Researcher: How does a small helical binder grip a surface where oily side chains lie among lysines and arginines? That is the problem at this site on a tRNA-specific adenosine deaminase from a gammaproteobacterium.

The target sequence is: MKDDLYFMQEALLQAEIAQDQGEIPVGAVLTFNNEIVSRAHNTSIRSGDPSAHAEVNVIRDAAKKLNNYRLKGTSLYVTLEPCIMCCGLLIHSRIENLIFSAKDPKSGAVESKLRLLDSDFINHKVKYCQGPLVHETSEILSNFFRKKRL

The starting binder is: GMTAEEYLEEYSMDDLVMMLLYYLQYKEKEPNEDNIKEFLMKEGVSEKDAEKLARIALREVEEELA

Predicted complex (target, then binder):
């Protein structure tokens, strides 16, 4: 049976695709009824779009596939803790569960810099936890910054 | 070993800090001079220069984590 490890491995594969394209290596999958609806990765650098995070790309694709901008009952697996922008998107899209891997000490808005999803004024509560593969997802990010200058 | 100046020709301080933030996470190590010095020595920096650079980098890492 597919579990959190399986889905996070699929998100990590998306991060590896981003790495191969010279993008920030963050990947995501969105699931419904224990099946993957959508897969995506960060595309901000090549597209020149500061909002083209893995979460944005995967949610946009899933909304098209499900013909609904509200993604009730879905679970988002992402290799890196969401920022402020993406937390807002999770709330608006009614994502039920967030599973993130690496913490983002610079910009993470779930538990590193803020606890945005826990705010009392929010009318939809996203359940969240840290998922598996923290070693692998953190390592790929460290290696991204390790590349030599030209 | 490499000098701090030689290392910083390859990696900016900003890039080094980002490398360290994720490295310390996946190694489950505390942000301190000894652990950052160890990272830098593994990168090929001389012990003397790694100690000096680790002090500078630690201040930046701590600022990001605060």
């Amino acid at each position: 049976m597919k579990d959190d490890l399986y889905f996070m491995q699929e998100a990590l594969l998306q991060a590896e695709i981003a790495q191969d394209q010279g993008e920030i290596p963050v990947g995501a999958v969105l699931t419904f009824n224990n099946e993957i609806v959508s897969r995506a990765h960060n595309t901000s650098i090549r597209s020149g779009d500061p909002s083209a995070h893995a979460e944005v790309n995967v949610i946009r694709d899933a909304a098209k596939k499900l013909n609904n901008y509200r993604l009730k009952g879905t679970s988002l697996y992402v290799t890196l803790e969401p920022c402020i922008m993406c937390c807002g998107l999770l709330i608006h899209s009614r994502i039920e569960n967030l599973i993130f891997s690496a913490k983002d000490p610079k910009s993470g808005a779930v538990e590193s810099k803020l606890r945005l999803l826990d705010s009392d004024f929010i009318n939809h509560k996203v359940k969240y936890c840290q998922g598996p593969l923290v070693h692998e997802t953190s390592e790929i990010l460290s290696n991204f910054f390790r590349k030599k200058r030209l | 070993g490499m000098t701090a100046e030689e290392y910083l020709e390859e990696y900016s301080m900003d890039d080094l800090v980002m490398m360290l933030l994720y490295y310390l996470q996946y190694k489950e190590k505390e942000p301190n001079e000894d652990n950052i010095k160890e990272f830098l020595m593994k990168e090929g920096v001389s012990e003397k220069d790694a100690e000096k650079l680790a002090r500078i980098a630690l201040r930046e890492v701590e600022e990001e984590l605060a």

Modeller: All structures and binding outcomes here are computational predictions, not measurements. The binder has 66 residues, so any higher residue number belongs to the target. Its second helix lies across the site, with Tyr22 against the target's Leu80, Pro105, Leu141, Ser142 and Phe145. Each trial is compared with the parent sequence, the best design up to that point.

Researcher: What does Met19His do in that second helix?

Modeller: The modelled interface deteriorates sharply. Met19 rests against Phe145 and Arg146 and has a backbone hydrogen bond to Ser142, whereas the variant cannot be placed reliably. A rigid, polar ring may be a poor substitute for a flexible, oily chain.

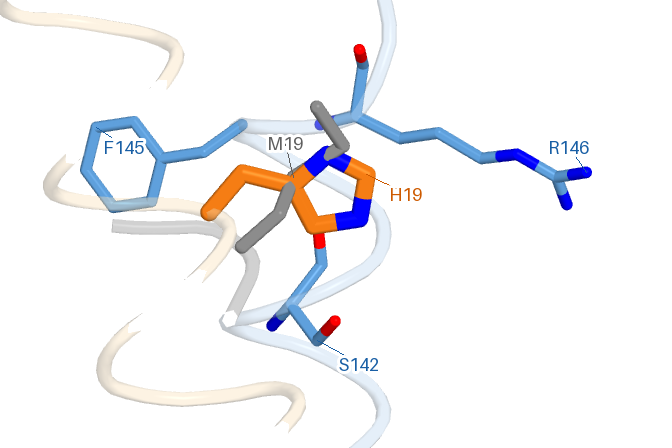
Met19His is shown near the target's Ser142, Phe145 and Arg146, with the old side chain gray, the new one orange and target residues blue. Throughout, dashed lines are the polar contacts of just the one model drawn; the text counts only contacts that most of the models share.

Researcher: What about Glu43Asn in the third helix with Glu64Lys in the fourth?

Modeller: The predicted effect is negative. Glu43 forms a salt bridge with Arg146, while Glu64 touches Lys106 and hydrogen-bonds to Lys113 through the backbone. The variant's position is uncertain, but losing acids and adding a base beside positive residues could explain the result.

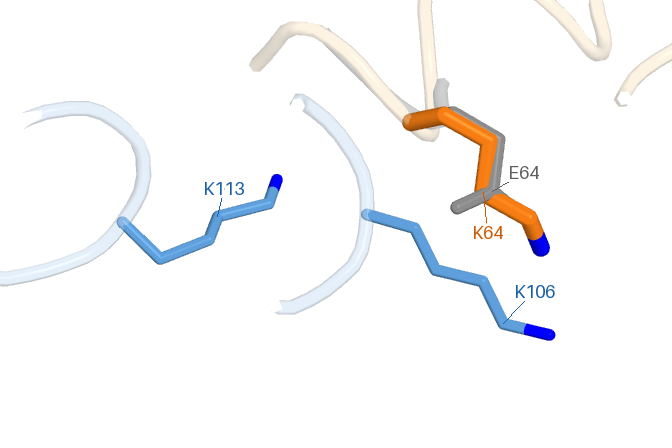
Glu64Lys is shown with the target's Lys106 and Lys113.

Researcher: And Met18Tyr, Gln25Trp and Tyr26Arg, all in the second helix?

Modeller: Together they are predicted to impair binding severely, and no dependable arrangement emerges. In the parent sequence, Met18 meets Lys106 and Phe145, and Tyr26 covers His135, Ser138 and Glu139. Gln25 fits among Ala102, Lys103, Val134 and Ser138, hydrogen-bonding to Ser138 and the Lys103 backbone. Tryptophan might crowd that space, though no single change can be blamed.

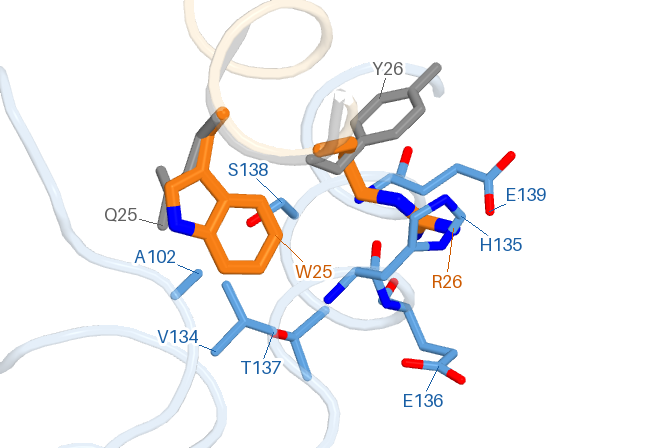
Gln25Trp and Tyr26Arg are overlaid on the earlier pose, near the target's Ala102, Val134, His135, Ser138 and Glu139.

Researcher: How do Glu10Gln in the first helix, Tyr26Ala and the loop change Lys29Leu fare?

Modeller: Predicted affinity increases greatly, and this becomes the parent sequence. Ala26 reaches the same target residues as tyrosine, perhaps letting the helix settle more comfortably. Glu10 only grazes the target's tail, but Gln10 makes a backbone hydrogen bond with Leu150. Position 29 has no lasting contact either way. Elsewhere, the binder's Tyr11 trades Lys148 for contact and a hydrogen bond with Arg149, and Asp15 gains a salt bridge to Lys148. The credit belongs to the set.

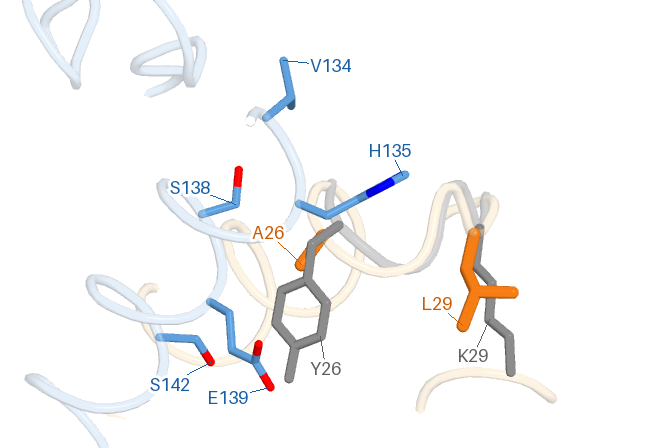
Tyr26Ala and Lys29Leu are shown with the target's Val134, His135, Ser138, Glu139 and Ser142.

Researcher: What happens with Tyr11Trp, Asp15Trp and Ala26Lys?

Modeller: The variant is far inferior by the score and has no trustworthy placement. The changes remove the loop tyrosine that hydrogen-bonds to Arg149 and the Arg146 backbone, the second-helix acid paired with Lys148, and the small residue facing His135. Lost polar partners or added bulk could be responsible.

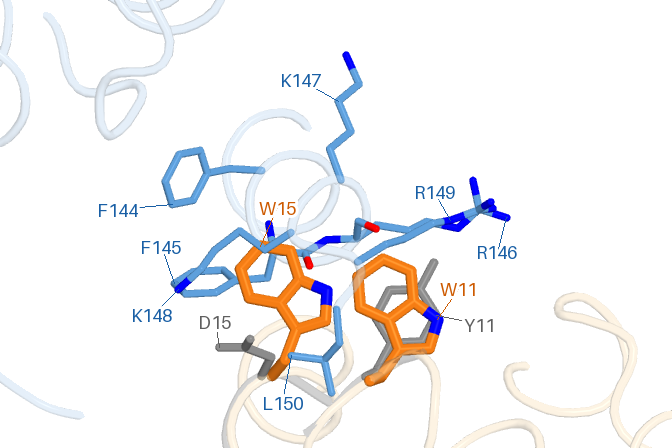
Tyr11Trp and Asp15Trp are overlaid on the earlier pose, beside the target's stretch from Phe144 to Leu150.

Researcher: What of Glu9Leu, in the first helix, with Glu43Tyr?

Modeller: The modelled interface deteriorates. Either residue at position 9 merely brushes Leu150. Tyr43 still lies against Arg146 but cannot form the salt bridge, and Tyr11 slips from Arg149 back to Lys148. The missing charge pair is a plausible cause, although it is not isolated.

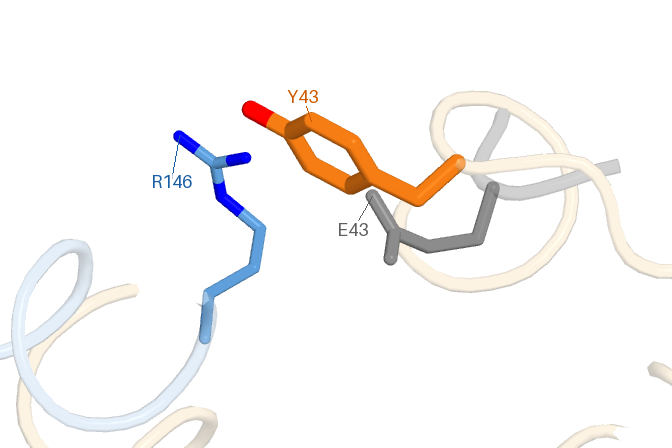
Glu43Tyr is shown with the target's Arg146.

Researcher: At the binder's C-terminal end, what do Glu64Val and Ala66Gln do?

Modeller: They are predicted to improve binding greatly, and both are carried forward. Val64 keeps the backbone hydrogen bond to Lys113 and now nestles against Pro105 and Lys106. Gln66 makes its own backbone hydrogen bond to Lys113, which Ala66 only skims in the parent sequence. Valine probably suits the proline ring and the lysine's hydrocarbon stem, but either change could contribute.

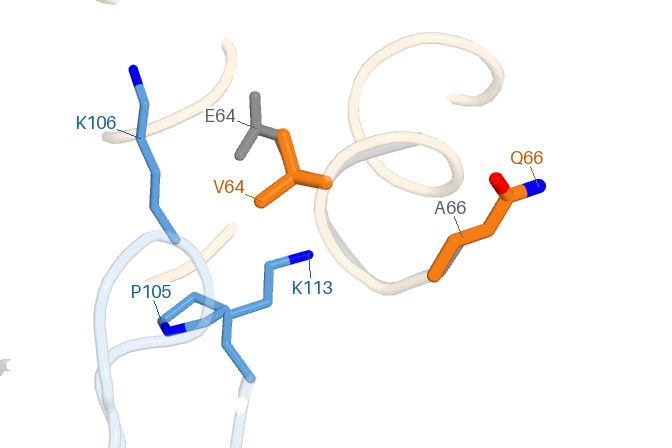
Glu64Val and Ala66Gln are shown with the target's Pro105, Lys106 and Lys113.

Researcher: And Leu8Met, in the first helix?

Modeller: The predicted effect is positive, so Met8 joins the parent sequence. Leu8 hardly reaches Leu150, and methionine has no persistent target contact, so its own contacts do not explain the gain. The effect may be indirect, since Asp15 now leans against Phe145 and Lys148.

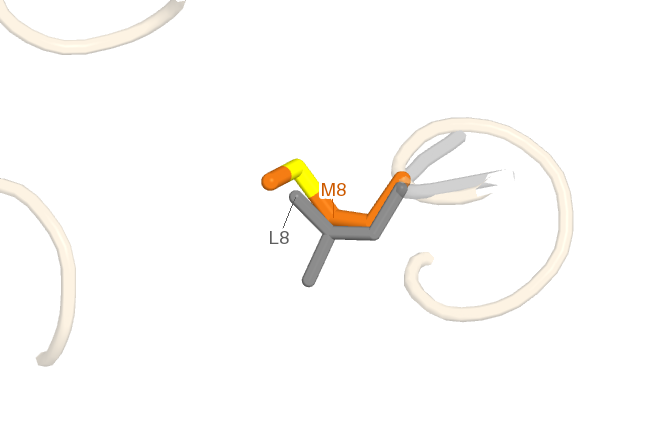
Leu8Met is shown with no target residue close enough to draw.

Researcher: How about Gln10Asp with Tyr22Arg?

Modeller: Predicted affinity decreases steeply, with no convincing fit to the target. Gln10 is by now only in glancing contact with Arg149 and Leu150, while Tyr22 fills the central hydrophobic patch and hydrogen-bonds to Asp104. Putting a charge into that patch seems the likelier problem.

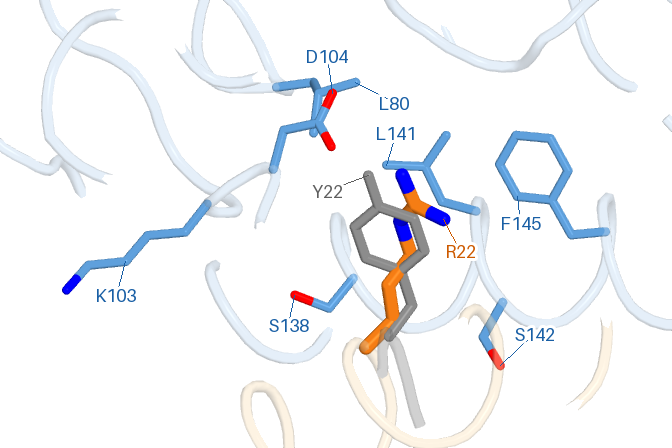
Tyr22Arg is shown among the target's Leu80, Lys103, Asp104, Ser138, Leu141, Ser142 and Phe145.

Researcher: What does Val64Ile do?

Modeller: The modelled interface is essentially unchanged, and valine stays. Isoleucine keeps the contacts with Pro105 and Lys106 and the backbone bond to Lys113. Either branched hydrophobic residue appears to serve.

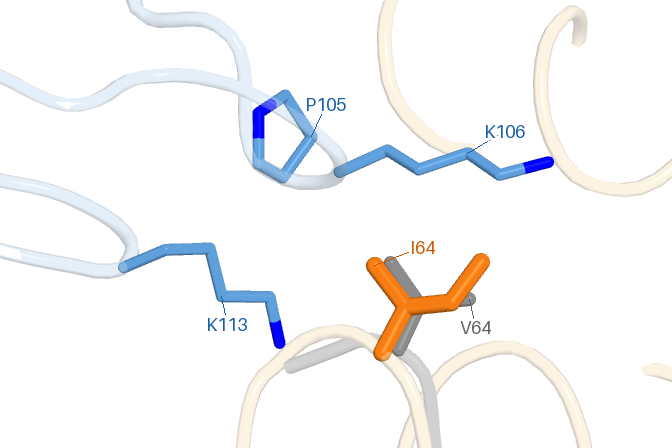
Val64Ile is shown with the target's Pro105, Lys106 and Lys113.

Researcher: And Leu21Pro, in the second helix?

Modeller: It is predicted to impair binding heavily. Leu21 rests on the target's Pro105, which the new proline scarcely reaches. The binder's Leu65 gains contacts with Pro105 and Lys113, and Met19 with Ser142, but Tyr11 loses its bond to the Arg146 backbone and Asp15 loosens from Phe145 and Lys148. Proline lacks a backbone amide hydrogen and may distort the helix.

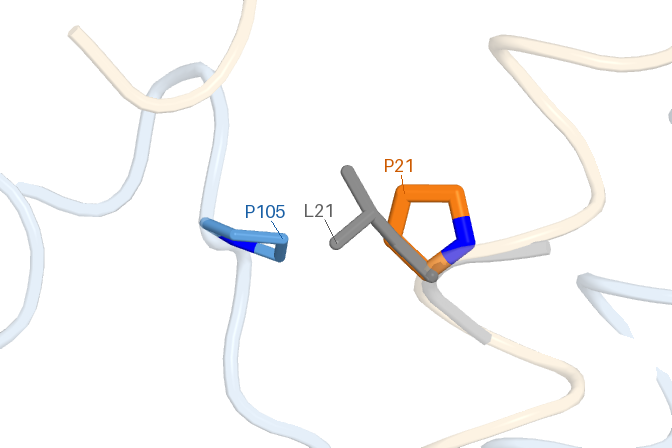
Leu21Pro is shown with the target's Pro105.

Researcher: What about Met19Leu?

Modeller: The predicted effect is strongly negative. Leucine touches Ser142 and Arg146 but gives up Phe145 and the backbone bond to Ser142. Asp15 and Glu43 also fit less closely against their partners. Taken with the histidine result, this suggests that methionine's long, unbranched shape matters beyond its oiliness.

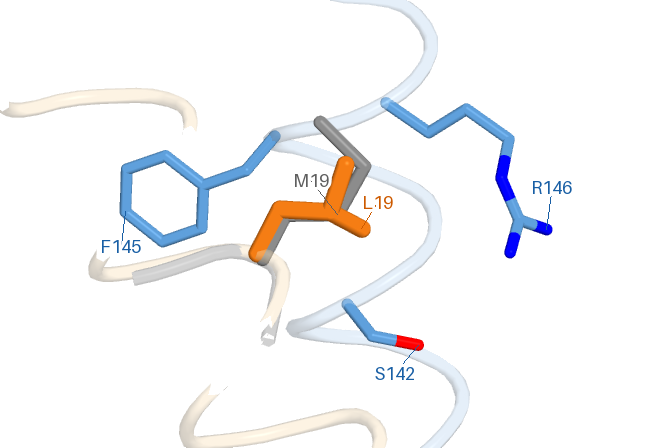
Met19Leu is shown with the target's Ser142, Phe145 and Arg146.

Researcher: How does Ala26Met with Val64Ala compare?

Modeller: The modelled interface deteriorates greatly. Met26 retains contact with His135 and Glu139 but loses Ser138 and the backbone hydrogen bond that Ala26 now makes to His135. Ala64 keeps Lys106 and Lys113 but no longer reaches Pro105. One side chain may be too large and the other too small, though their effects cannot be separated.

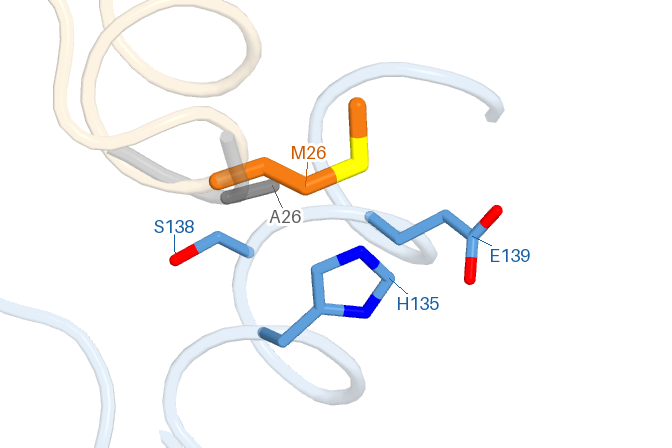
Ala26Met is shown with the target's His135, Ser138 and Glu139.

Researcher: And Met18Phe?

Modeller: Predicted affinity decreases. Both residues touch Lys106 and Phe145, so the contacts offer no explanation. A rigid ring may fit between them less well, which would also be consistent with the earlier Tyr18 combination.

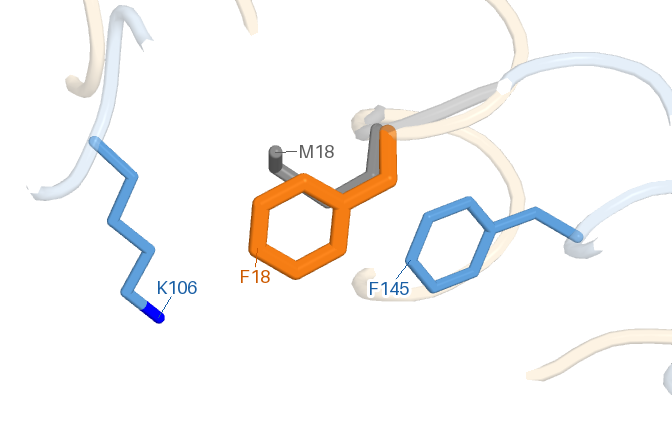
Met18Phe is shown with the target's Lys106 and Phe145.

Researcher: What does Leu21Tyr do?

Modeller: It is much inferior by the score. Tyrosine still meets Pro105, but its neighbours adjust: Met18 gains Pro105, and Tyr22 gains Ser138 while losing its hydrogen bond to Asp104. The larger ring may disturb how the helix sits.

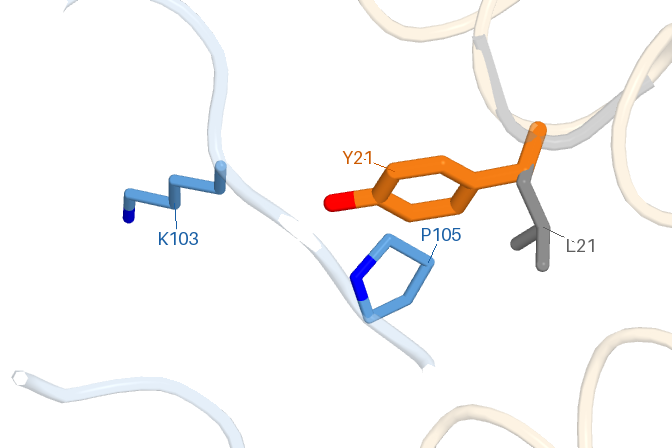
Leu21Tyr is shown with the target's Lys103 and Pro105.

Researcher: What about Asp15Glu and Leu21Ile, with Leu65Phe in the fourth helix?

Modeller: The combination is predicted to impair binding. Glu15 leaves Phe145 and Lys148 for a salt bridge with Lys147, which Tyr11 now touches too. Ile21 keeps its contact with Pro105, and Phe65 meets that residue more fully than leucine does. The longer acid may pair with a less useful partner, but the other changes could also be at fault.

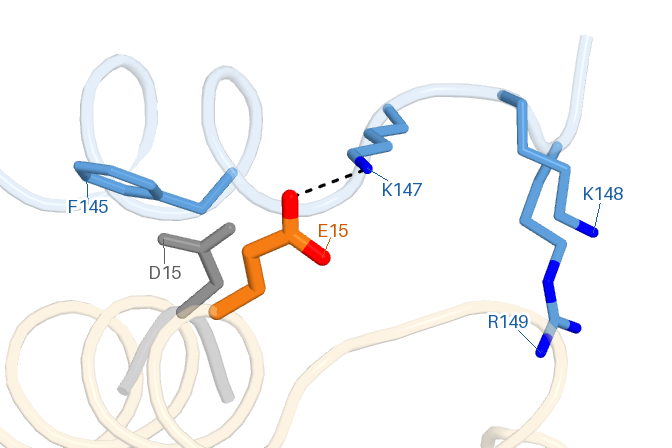
Asp15Glu is shown with the target's Phe145, Lys147, Lys148 and Arg149.

Researcher: And Met19Phe, Tyr22Val and Gln66Arg?

Modeller: Predicted affinity falls a long way, and the binder finds no reliable position. Phenylalanine replaces the flexible chain beside Phe145, valine is probably too short to cover Tyr22's patch, and arginine brings positive charge near Lys113. Any of these could contribute.

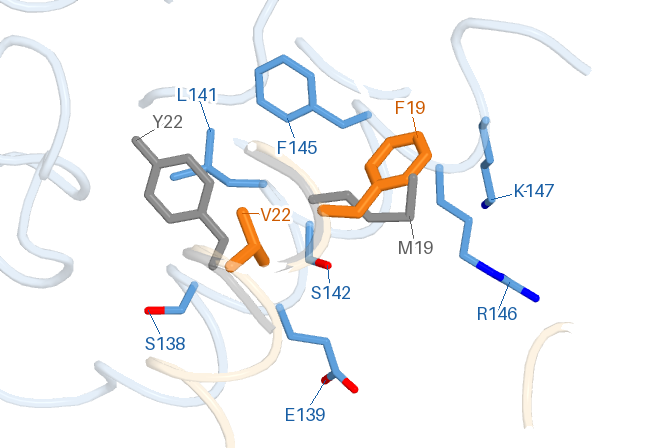
Tyr22Val and Met19Phe are overlaid on the earlier pose, near the target's Ser138, Leu141, Ser142, Phe145 and Arg146.

Researcher: Which design comes out best overall?

Modeller: The one carrying Leu8Met, Glu10Gln, Tyr26Ala, Lys29Leu, Glu64Val and Ala66Gln. It is far superior to the start by the score, and its interface is predicted with confidence.

Its sequence is: GMTAEEYMEQYSMDDLVMMLLYYLQAKELEPNEDNIKEFLMKEGVSEKDAEKLARIALREVEEVLQ

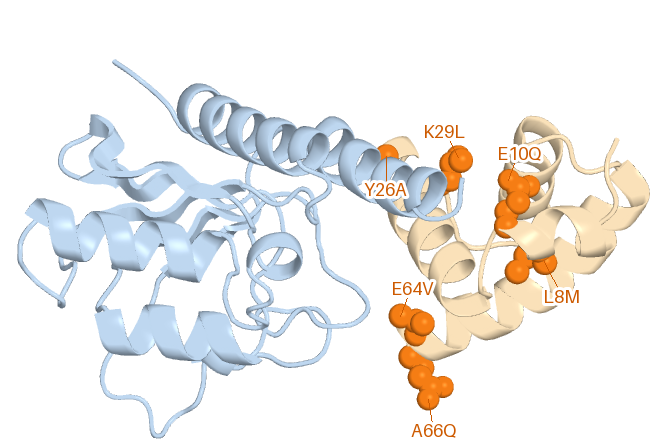
The final complex shows the target in pale blue and the binder in pale orange, with changed side chains as orange spheres.

Researcher: So what does this target want from a binder?

Modeller: The predictions favor a closely fitted second helix. Tyr22 covers the hydrophobic patch and bonds to Asp104, flexible Met18 and Met19 meet Phe145, Leu21 rests on Pro105, and Gln25 bonds to the Lys103 backbone. Around that core, they favor Tyr11 beside Arg146 and Arg149, Asp15 paired with Lys148, and Glu43 paired with Arg146. They also lean toward a small residue at binder position 26 and valine or isoleucine at 64, with backbone bonds from the binder's end to Lys113. Met8 helps without steady contact.

The clearest things to avoid, on these predictions, are histidine or leucine at 19, phenylalanine at 18, and proline or tyrosine at 21. Replacing Tyr22, dropping the salt bridges or adding positive charge near the target's lysines also looks unfavorable, though that evidence, like the preference for Ala26, comes from combined changes.